# A minibinder against streptococcal dipicolinate synthase

The target was dipicolinate synthase from Streptococcus, possibly a single domain of it.

Target sequence: MYQVVKMQAEFEPWWFFEDWQKNITESADFIQFDEALVCFKEEWQRLYQKLPCYQSRQTLLAAFWSSKEQYWCEECADYLQNYHSLLLLEDWEIVSQKHYIACFEQQKGLVSFSG

Starting binder, 90 residues: QLSERSLNEIEEEFISGNTEPAIKKLAKLLRENGFEDDAAMLEEAAEEEEAAGGGSSAPKKKLKRIFLKLFRKLEELLHRIQQAQQKRAQ

Folding the sequences together gives this model.
């Protein structure tokens, strides 16, 4: 069983913090990896066209964002970055290494340091 | 010692719940790269979270935010170093 998952959170998808599934906005189940991969590629391309920054991993986990989409956290006394994340999971875990796809290992728009 | 391997180790430790070792390693890397004030801020947030004893979610959220922000700062530094090295090799 494979899942293509979209979520929004103040962190990237690869952290898998406790209760991370509460941040899921959409999910779809697939029996076949190839079907899940088609869905993942379509959603990846959609996010790529909407958001200027991203970090994508060959493990089929990706985070997309815009620096304009931040919100104030009173508890933190700081702004938090919102991430639109896409995951292809195998039984709700990171896919087996045989499913890694090297061409998804790419990134754009990492935040530059300010002096 | 800033490298993909060292950052991956810190990431894996934090994800697995071994937050104390992850924080110590991140603070060490920050200091080694000239970010002493950031390292101190991270360690202070860790002490605040520990002192709260799990009774409030605010110190835990603050620690997580600071950790992720500083982890990403070193990730970006590493990226710039690697890009500079690639340009010299070409």
């Amino acid at each position: 069983m494979y899942q293509v998952v979209k979520m929004q959170a103040e962190f990237e998808p690869w952290w898998f913090f406790e209760d991370w599934q509460k941040n899921i906005t959409e999910s779809a189940d697939f029996i076949q990896f190839d079907e899940a991969l088609v869905c993942f590629k379509e959603e990846w391309q959609r996010l790529y066209q909407k958001l200027p920054c991203y970090q994508s991993r060959q493990t089929l986990l990706a985070a997309f964002w815009s620096s304009k989409e931040q919100y104030w956290c009173e508890e933190c006394a700081d702004y938090l970055q919102n991430y639109h994340s896409l995951l292809l999971l195998e039984d709700w875990e990171i896919v087996s290494q045989k499913h890694y796809i090297a061409c998804f290992e790419q990134q754009k728009g990492l935040v530059s340091f300010s002096g | 010692q800033l490298s993909e391997r060292s950052l991956n180790e810190i990431e894996e430790e934090f994800i697995s719940g071994n937050t104390e070792p992850a924080i110590k390693k991140l603070a060490k890397l920050l200091r080694e790269n000239g970010f002493e004030d950031d390292a101190a801020m991270l360690e202070e947030a860790a002490e605040e979270e520990e002192a709260a004893g799990g009774g409030s979610s605010a110190p835990k959220k603050k620690l997580k935010r600071i950790f992720l922000k500083l982890f990403r700062k070193l990730e970006e530094l590493l990226h710039r170093i690697q890009q500079a090295q690639q340009k010299r090799a070409q």

The target's site comprised an aromatic loop (F11, W15, F17), an acidic stretch (E75 to D78) and a tail (L110 to F113), which the starting binder met with helices 1 and 4. All structures and outcomes here were computed rather than measured, and may be mistaken.

Each step modified the parent, meaning the best design so far. Residues belong to the binder unless marked as the target's.

## The aromatic loop and the tail

Step 1 combined F71→L with R80→N and was predicted to bind worse. F71 had rested against target W15, while R80 only grazed target F113. The variant could not be placed reliably. Losing the aromatic ring was a plausible cause, but neither substitution was tested alone.

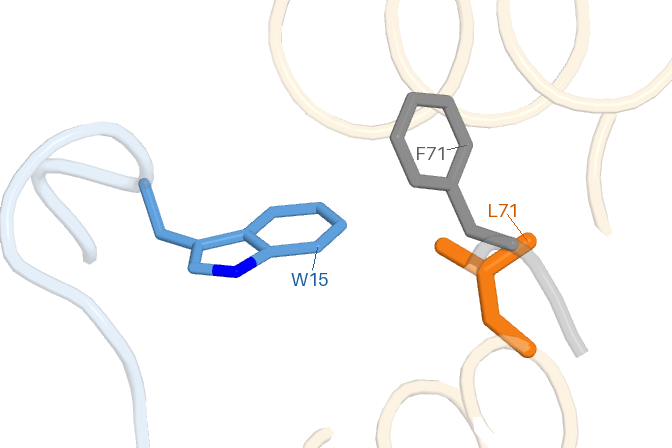
F71→L beside target W15, with the old side chain gray, the new one orange and target residues blue. Each close-up shows one of several predicted models, with close polar atoms joined by dashes; the text counts only contacts that most of the models share.

In step 2, E11→D, L68→W and F71→V together underperformed in silico. All three original residues had touched target W15, with E11 also pairing with target R57 and L68 reaching target F17. No dependable pose emerged, perhaps because so much of the tryptophan's surroundings changed shape at once.

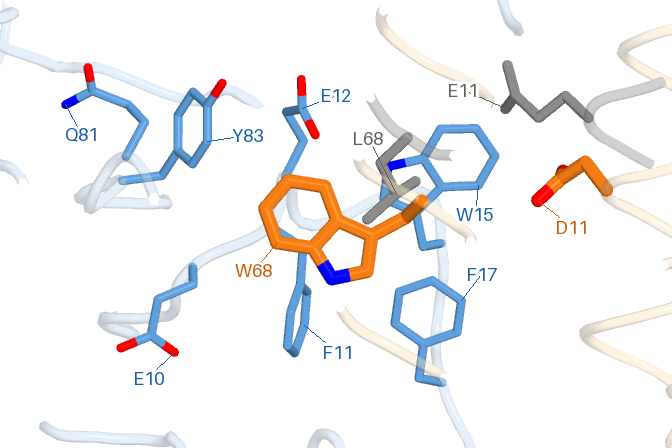
L68→W and E11→D, with target residues including F11, W15 and F17.

Step 3, K73→W, was predicted to be tolerated, and the parent stayed. The lysine had lain against target F113, but the tryptophan found no lasting partner, and E76 lost its packing with target V111. Added bulk did not translate into added contact.

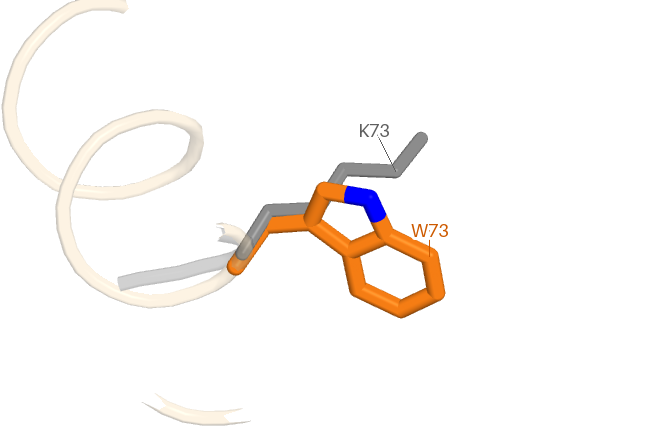
K73→W, with the old binder overlaid on the new pose.

Step 4, K73→N, was predicted to be advantageous and became the parent. Asparagine also let go of target F113, but this time the binder shifted. K60 formed a salt bridge with target E18, I66 met target E75 and L68 met target F11, while some contacts with target C76, Q55 and L110 disappeared. The benefit probably came from this repositioning.

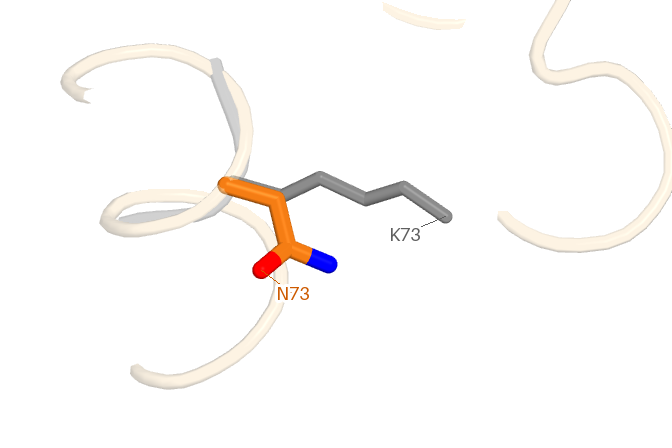
K73→N, with the old binder overlaid on the new pose.

## The aromatic loop and the acidic stretch

E11→D alone, in step 5, was predicted to be severely damaging. Glutamate had both covered target W15 and paired with target R57, whereas the variant had no trustworthy pose. Aspartate keeps the charge but is one methylene shorter, suggesting that reach and packing surface mattered here.

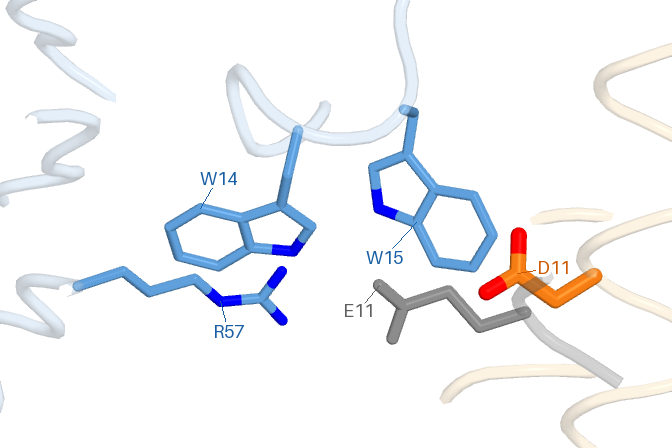
E11→D near target W14, W15 and R57.

Step 6 paired E11→L with R65→Q and was predicted to be harmful. L11 kept contact with target W15 but could not bridge to target R57. Q65 exchanged salt bridges with target E10 and E75 for a hydrogen bond to the former's backbone. The binder moved, gaining some contacts but drawing F14 off target W15, and the cost could not be assigned to either substitution.

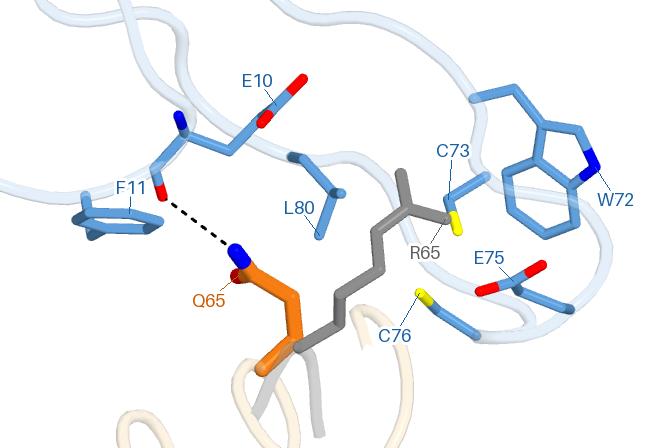
R65→Q among target residues including E10, C73, E75 and L80.

With R65→I, K69→F and R72→A, step 7 was predicted to bind far worse. These basic residues had formed salt bridges with target E10, E75, D78 and E12, and R72 had hydrogen-bonded to target Y83. No convincing complex remained. Removing all three charges probably left this acidic surface poorly matched.

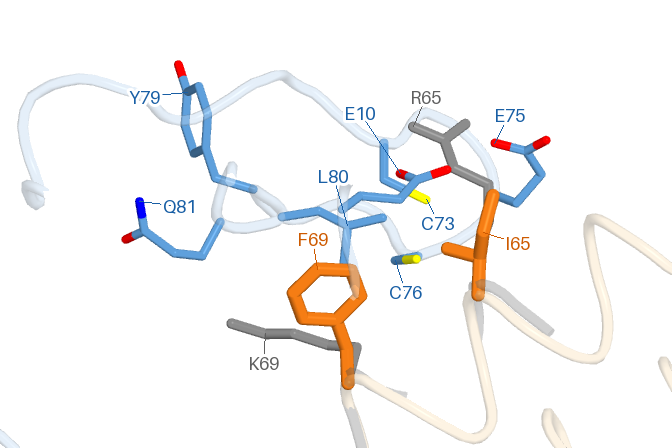
R65→I and K69→F overlaid on the earlier pose, near target E10, E75, Y79 and L80.

## The edges of the interface

Step 8 introduced K61→H, K64→R and H79→Y, outperformed the parent in silico and was carried forward. R64 stayed against target F17 and added a salt bridge to target D19, which H61 only brushed. Position 79 moved from target L110 and F113 to target V111, which E76 also regained. Arginine's ability to pack and pair simultaneously may have helped, though its share was not isolated.

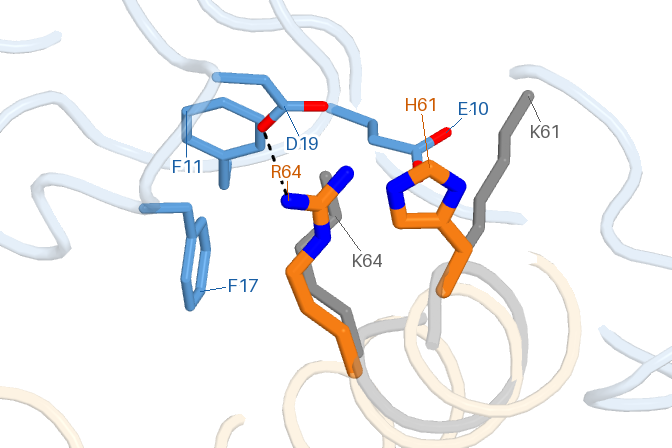
K64→R and K61→H with target E10, F11, F17 and D19.

Step 9, comprising E11→Q, E48→A and K62→R, was predicted to be helpful and gave the next parent. Q11 still lay on target W15, without the salt bridge to target R57. R62 kept the lysine's contact with target E75, and position 48 stayed off the interface. These contacts did not explain the gain, but suggested that length mattered more than charge at position 11.

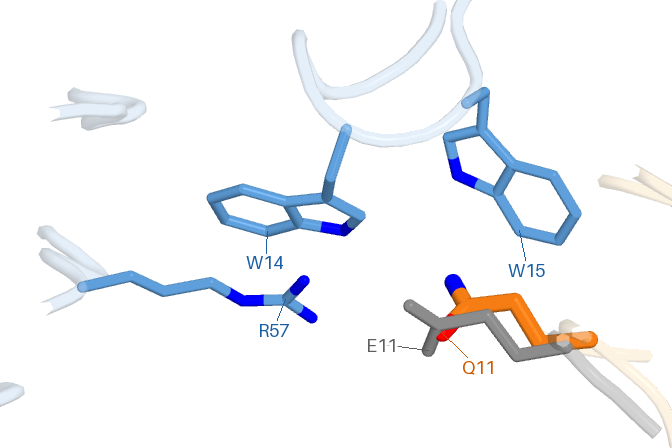
E11→Q near target W14, W15 and R57.

F14→L, in step 10, was predicted to be harmless but was not kept. Leucine touched target W15 and F17 as phenylalanine had, so a ring seemed unnecessary there. Q11 gained a hydrogen bond to target R57, while E76 left target V111.

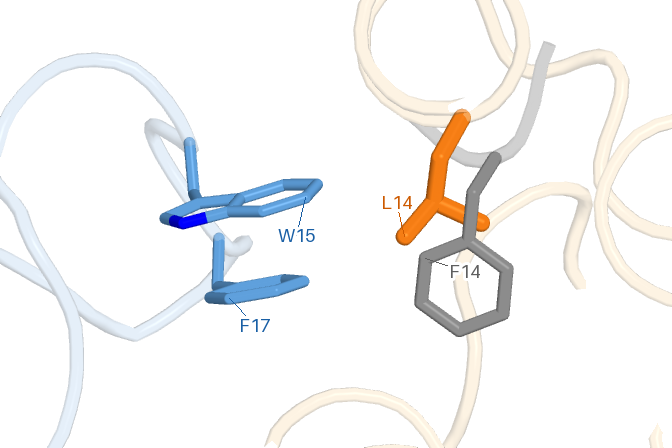
F14→L beside target W15 and F17.

Step 11 made I66→V and R80→Q and underperformed heavily in silico. I66 had sat against target E75, but the smaller valine merely skimmed target C76. Neighboring contacts with target C73, F11 and C76 were lost too, suggesting that helix 4 had loosened. Position 80 had no stable partner before or after, yet could not be excluded as a cause.

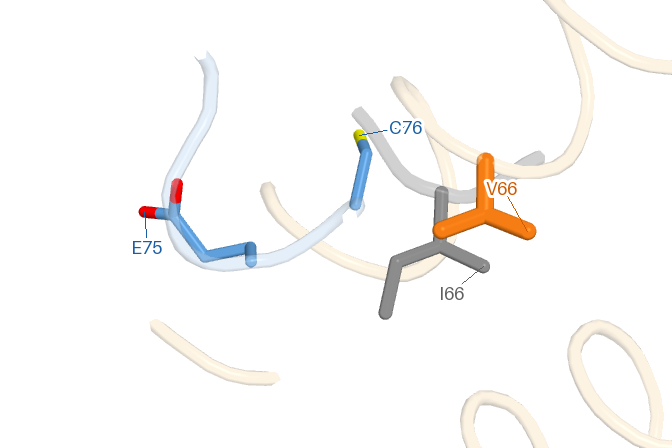
I66→V near target E75 and C76.

## Target W15 and the binder's third helix

Step 12, F71→W, was predicted to be neutral, leaving the parent unchanged. The larger ring lay against target W15 just as the old one had, without finding new partners.

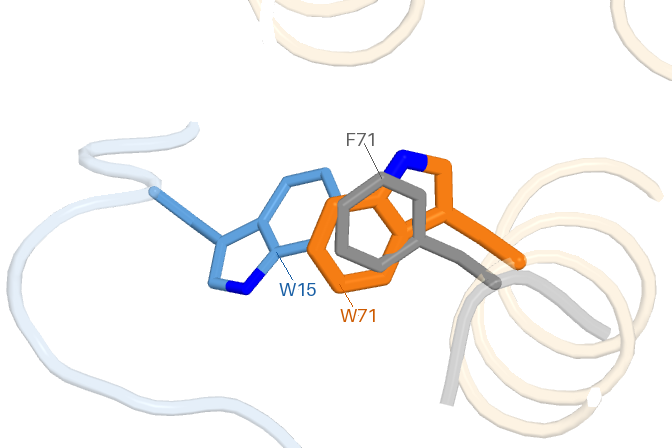
F71→W beside target W15.

Step 13 combined E47→A, F71→W and R80→V and was predicted to be very harmful. W71 still met target W15, and positions 47 and 80 held no persistent target contact in either design. Only E76's packing with target V111 was lost, which hardly explained the drop. Since F71→W alone was tolerated, the other substitutions were the likelier cause, perhaps through the binder's own fold.

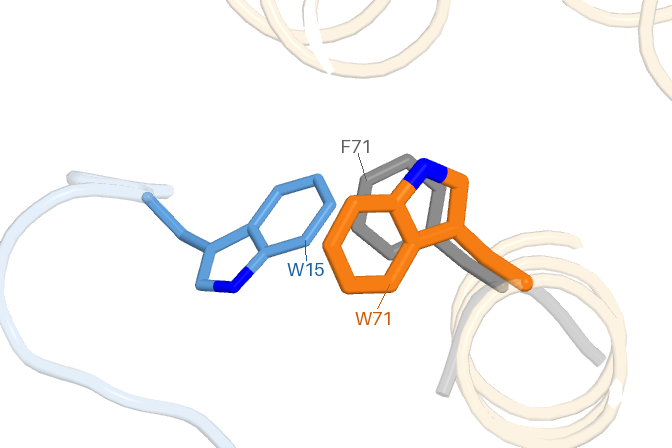
F71→W in the triple variant, beside target W15.

In step 14, M41→R with F71→W was predicted to be tolerated and was not adopted. Methionine had only grazed target E75 and C76, whereas arginine settled against the cysteine without forming a salt bridge. W71 again lay on target W15.

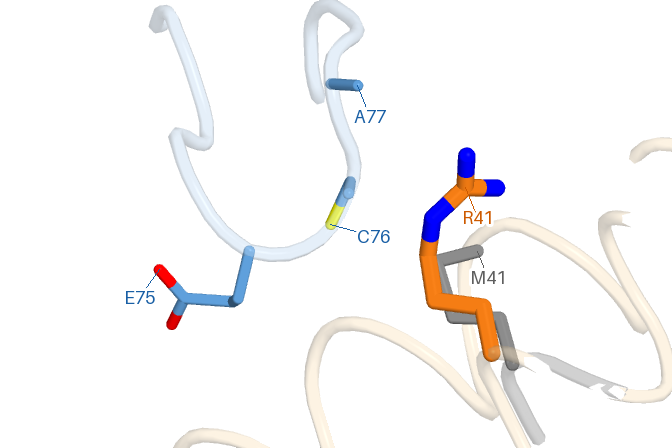
M41→R near target E75, C76 and A77.

## The binder's fourth helix

Step 15, I23→V with R65→A, was predicted to bind better and replaced the parent. Position 23 stayed away from the target. A65 gave up the salt bridges to target E10 and E75 and sat against target C76 and L80. As the binder shifted, A58 reached target E75, H61 hydrogen-bonded to target E10 and Q11 to the backbone of target W14, while I66 and K69 lost some packing. Alanine may have permitted a fit that arginine and glutamine were too large for, although V23 could also have contributed.

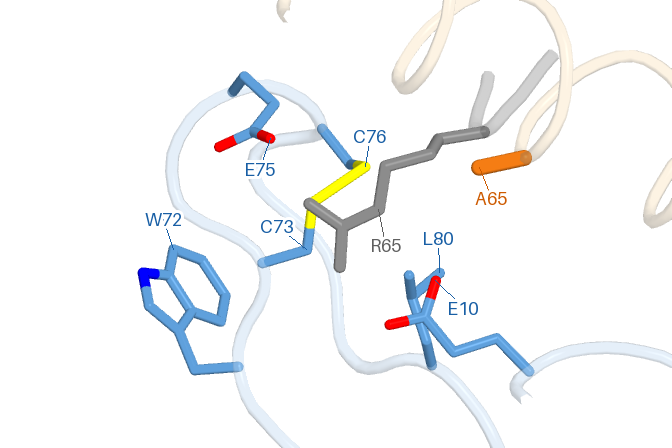
R65→A among target residues including E10, E75, C76 and L80.

Step 16 joined F71→W with E76→A, was predicted to be advantageous and was retained. W71 remained on target W15. E76 had by then no stable partner, whereas A76 nestled against target S112. N73 gained a backbone hydrogen bond with that serine, and L30 and F35 closed on target F113. Meanwhile R62 left target E75, and R64 lost its bridge to target D19. Because F71→W had been neutral in an earlier parent, the likelier explanation was that alanine made room for the tail.

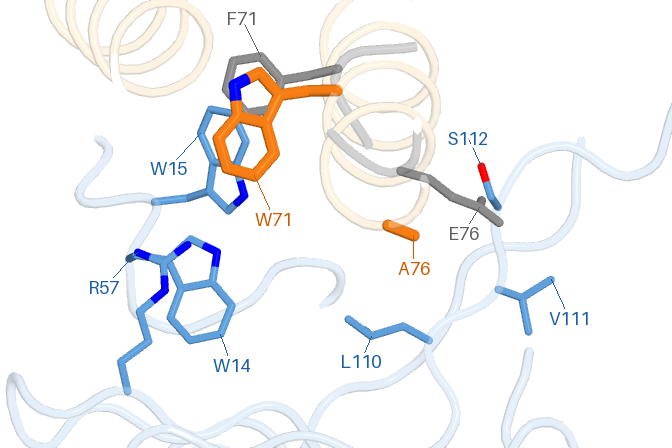
E76→A and F71→W, with target residues including W15, V111 and S112.

## The whole interface

The design from step 16 was the best overall, with a confidently modelled interface, and was predicted to bind far better than the start. It carried E11→Q, I23→V, E48→A, K61→H, K62→R, K64→R, R65→A, F71→W, K73→N, E76→A and H79→Y.

Final sequence: QLSERSLNEIQEEFISGNTEPAVKKLAKLLRENGFEDDAAMLEEAAEAEEAAGGGSSAPKHRLRAIFLKLWRNLEALLYRIQQAQQKRAQ

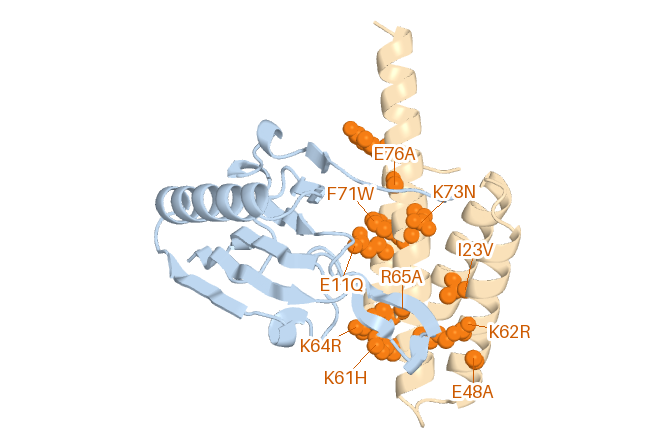
The final complex, with the target pale blue, the binder pale orange and side chains differing from the start as orange spheres.

The predictions favored a hydrophobic cradle for target W15 and F17, built from F14, I15, F67, L68 and an aromatic residue at 71, with glutamine at 11 alongside. The best design kept basic K69 and R72 opposite target D78 and E12, and used H61 to hydrogen-bond with target E10 and E75. Small side chains at 65 and 76 were favored in combination with other substitutions, and asparagine at 73 on its own. L30, F35 and L74 supplied a nonpolar seat for target F113.

The predictions disfavored aspartate at 11 and removing the charges at 65, 69 and 72 together. Variants with a smaller aliphatic residue at 71, tryptophan at 68, valine at 66 or a replacement for R80 also fared poorly, although none of those substitutions was tested alone.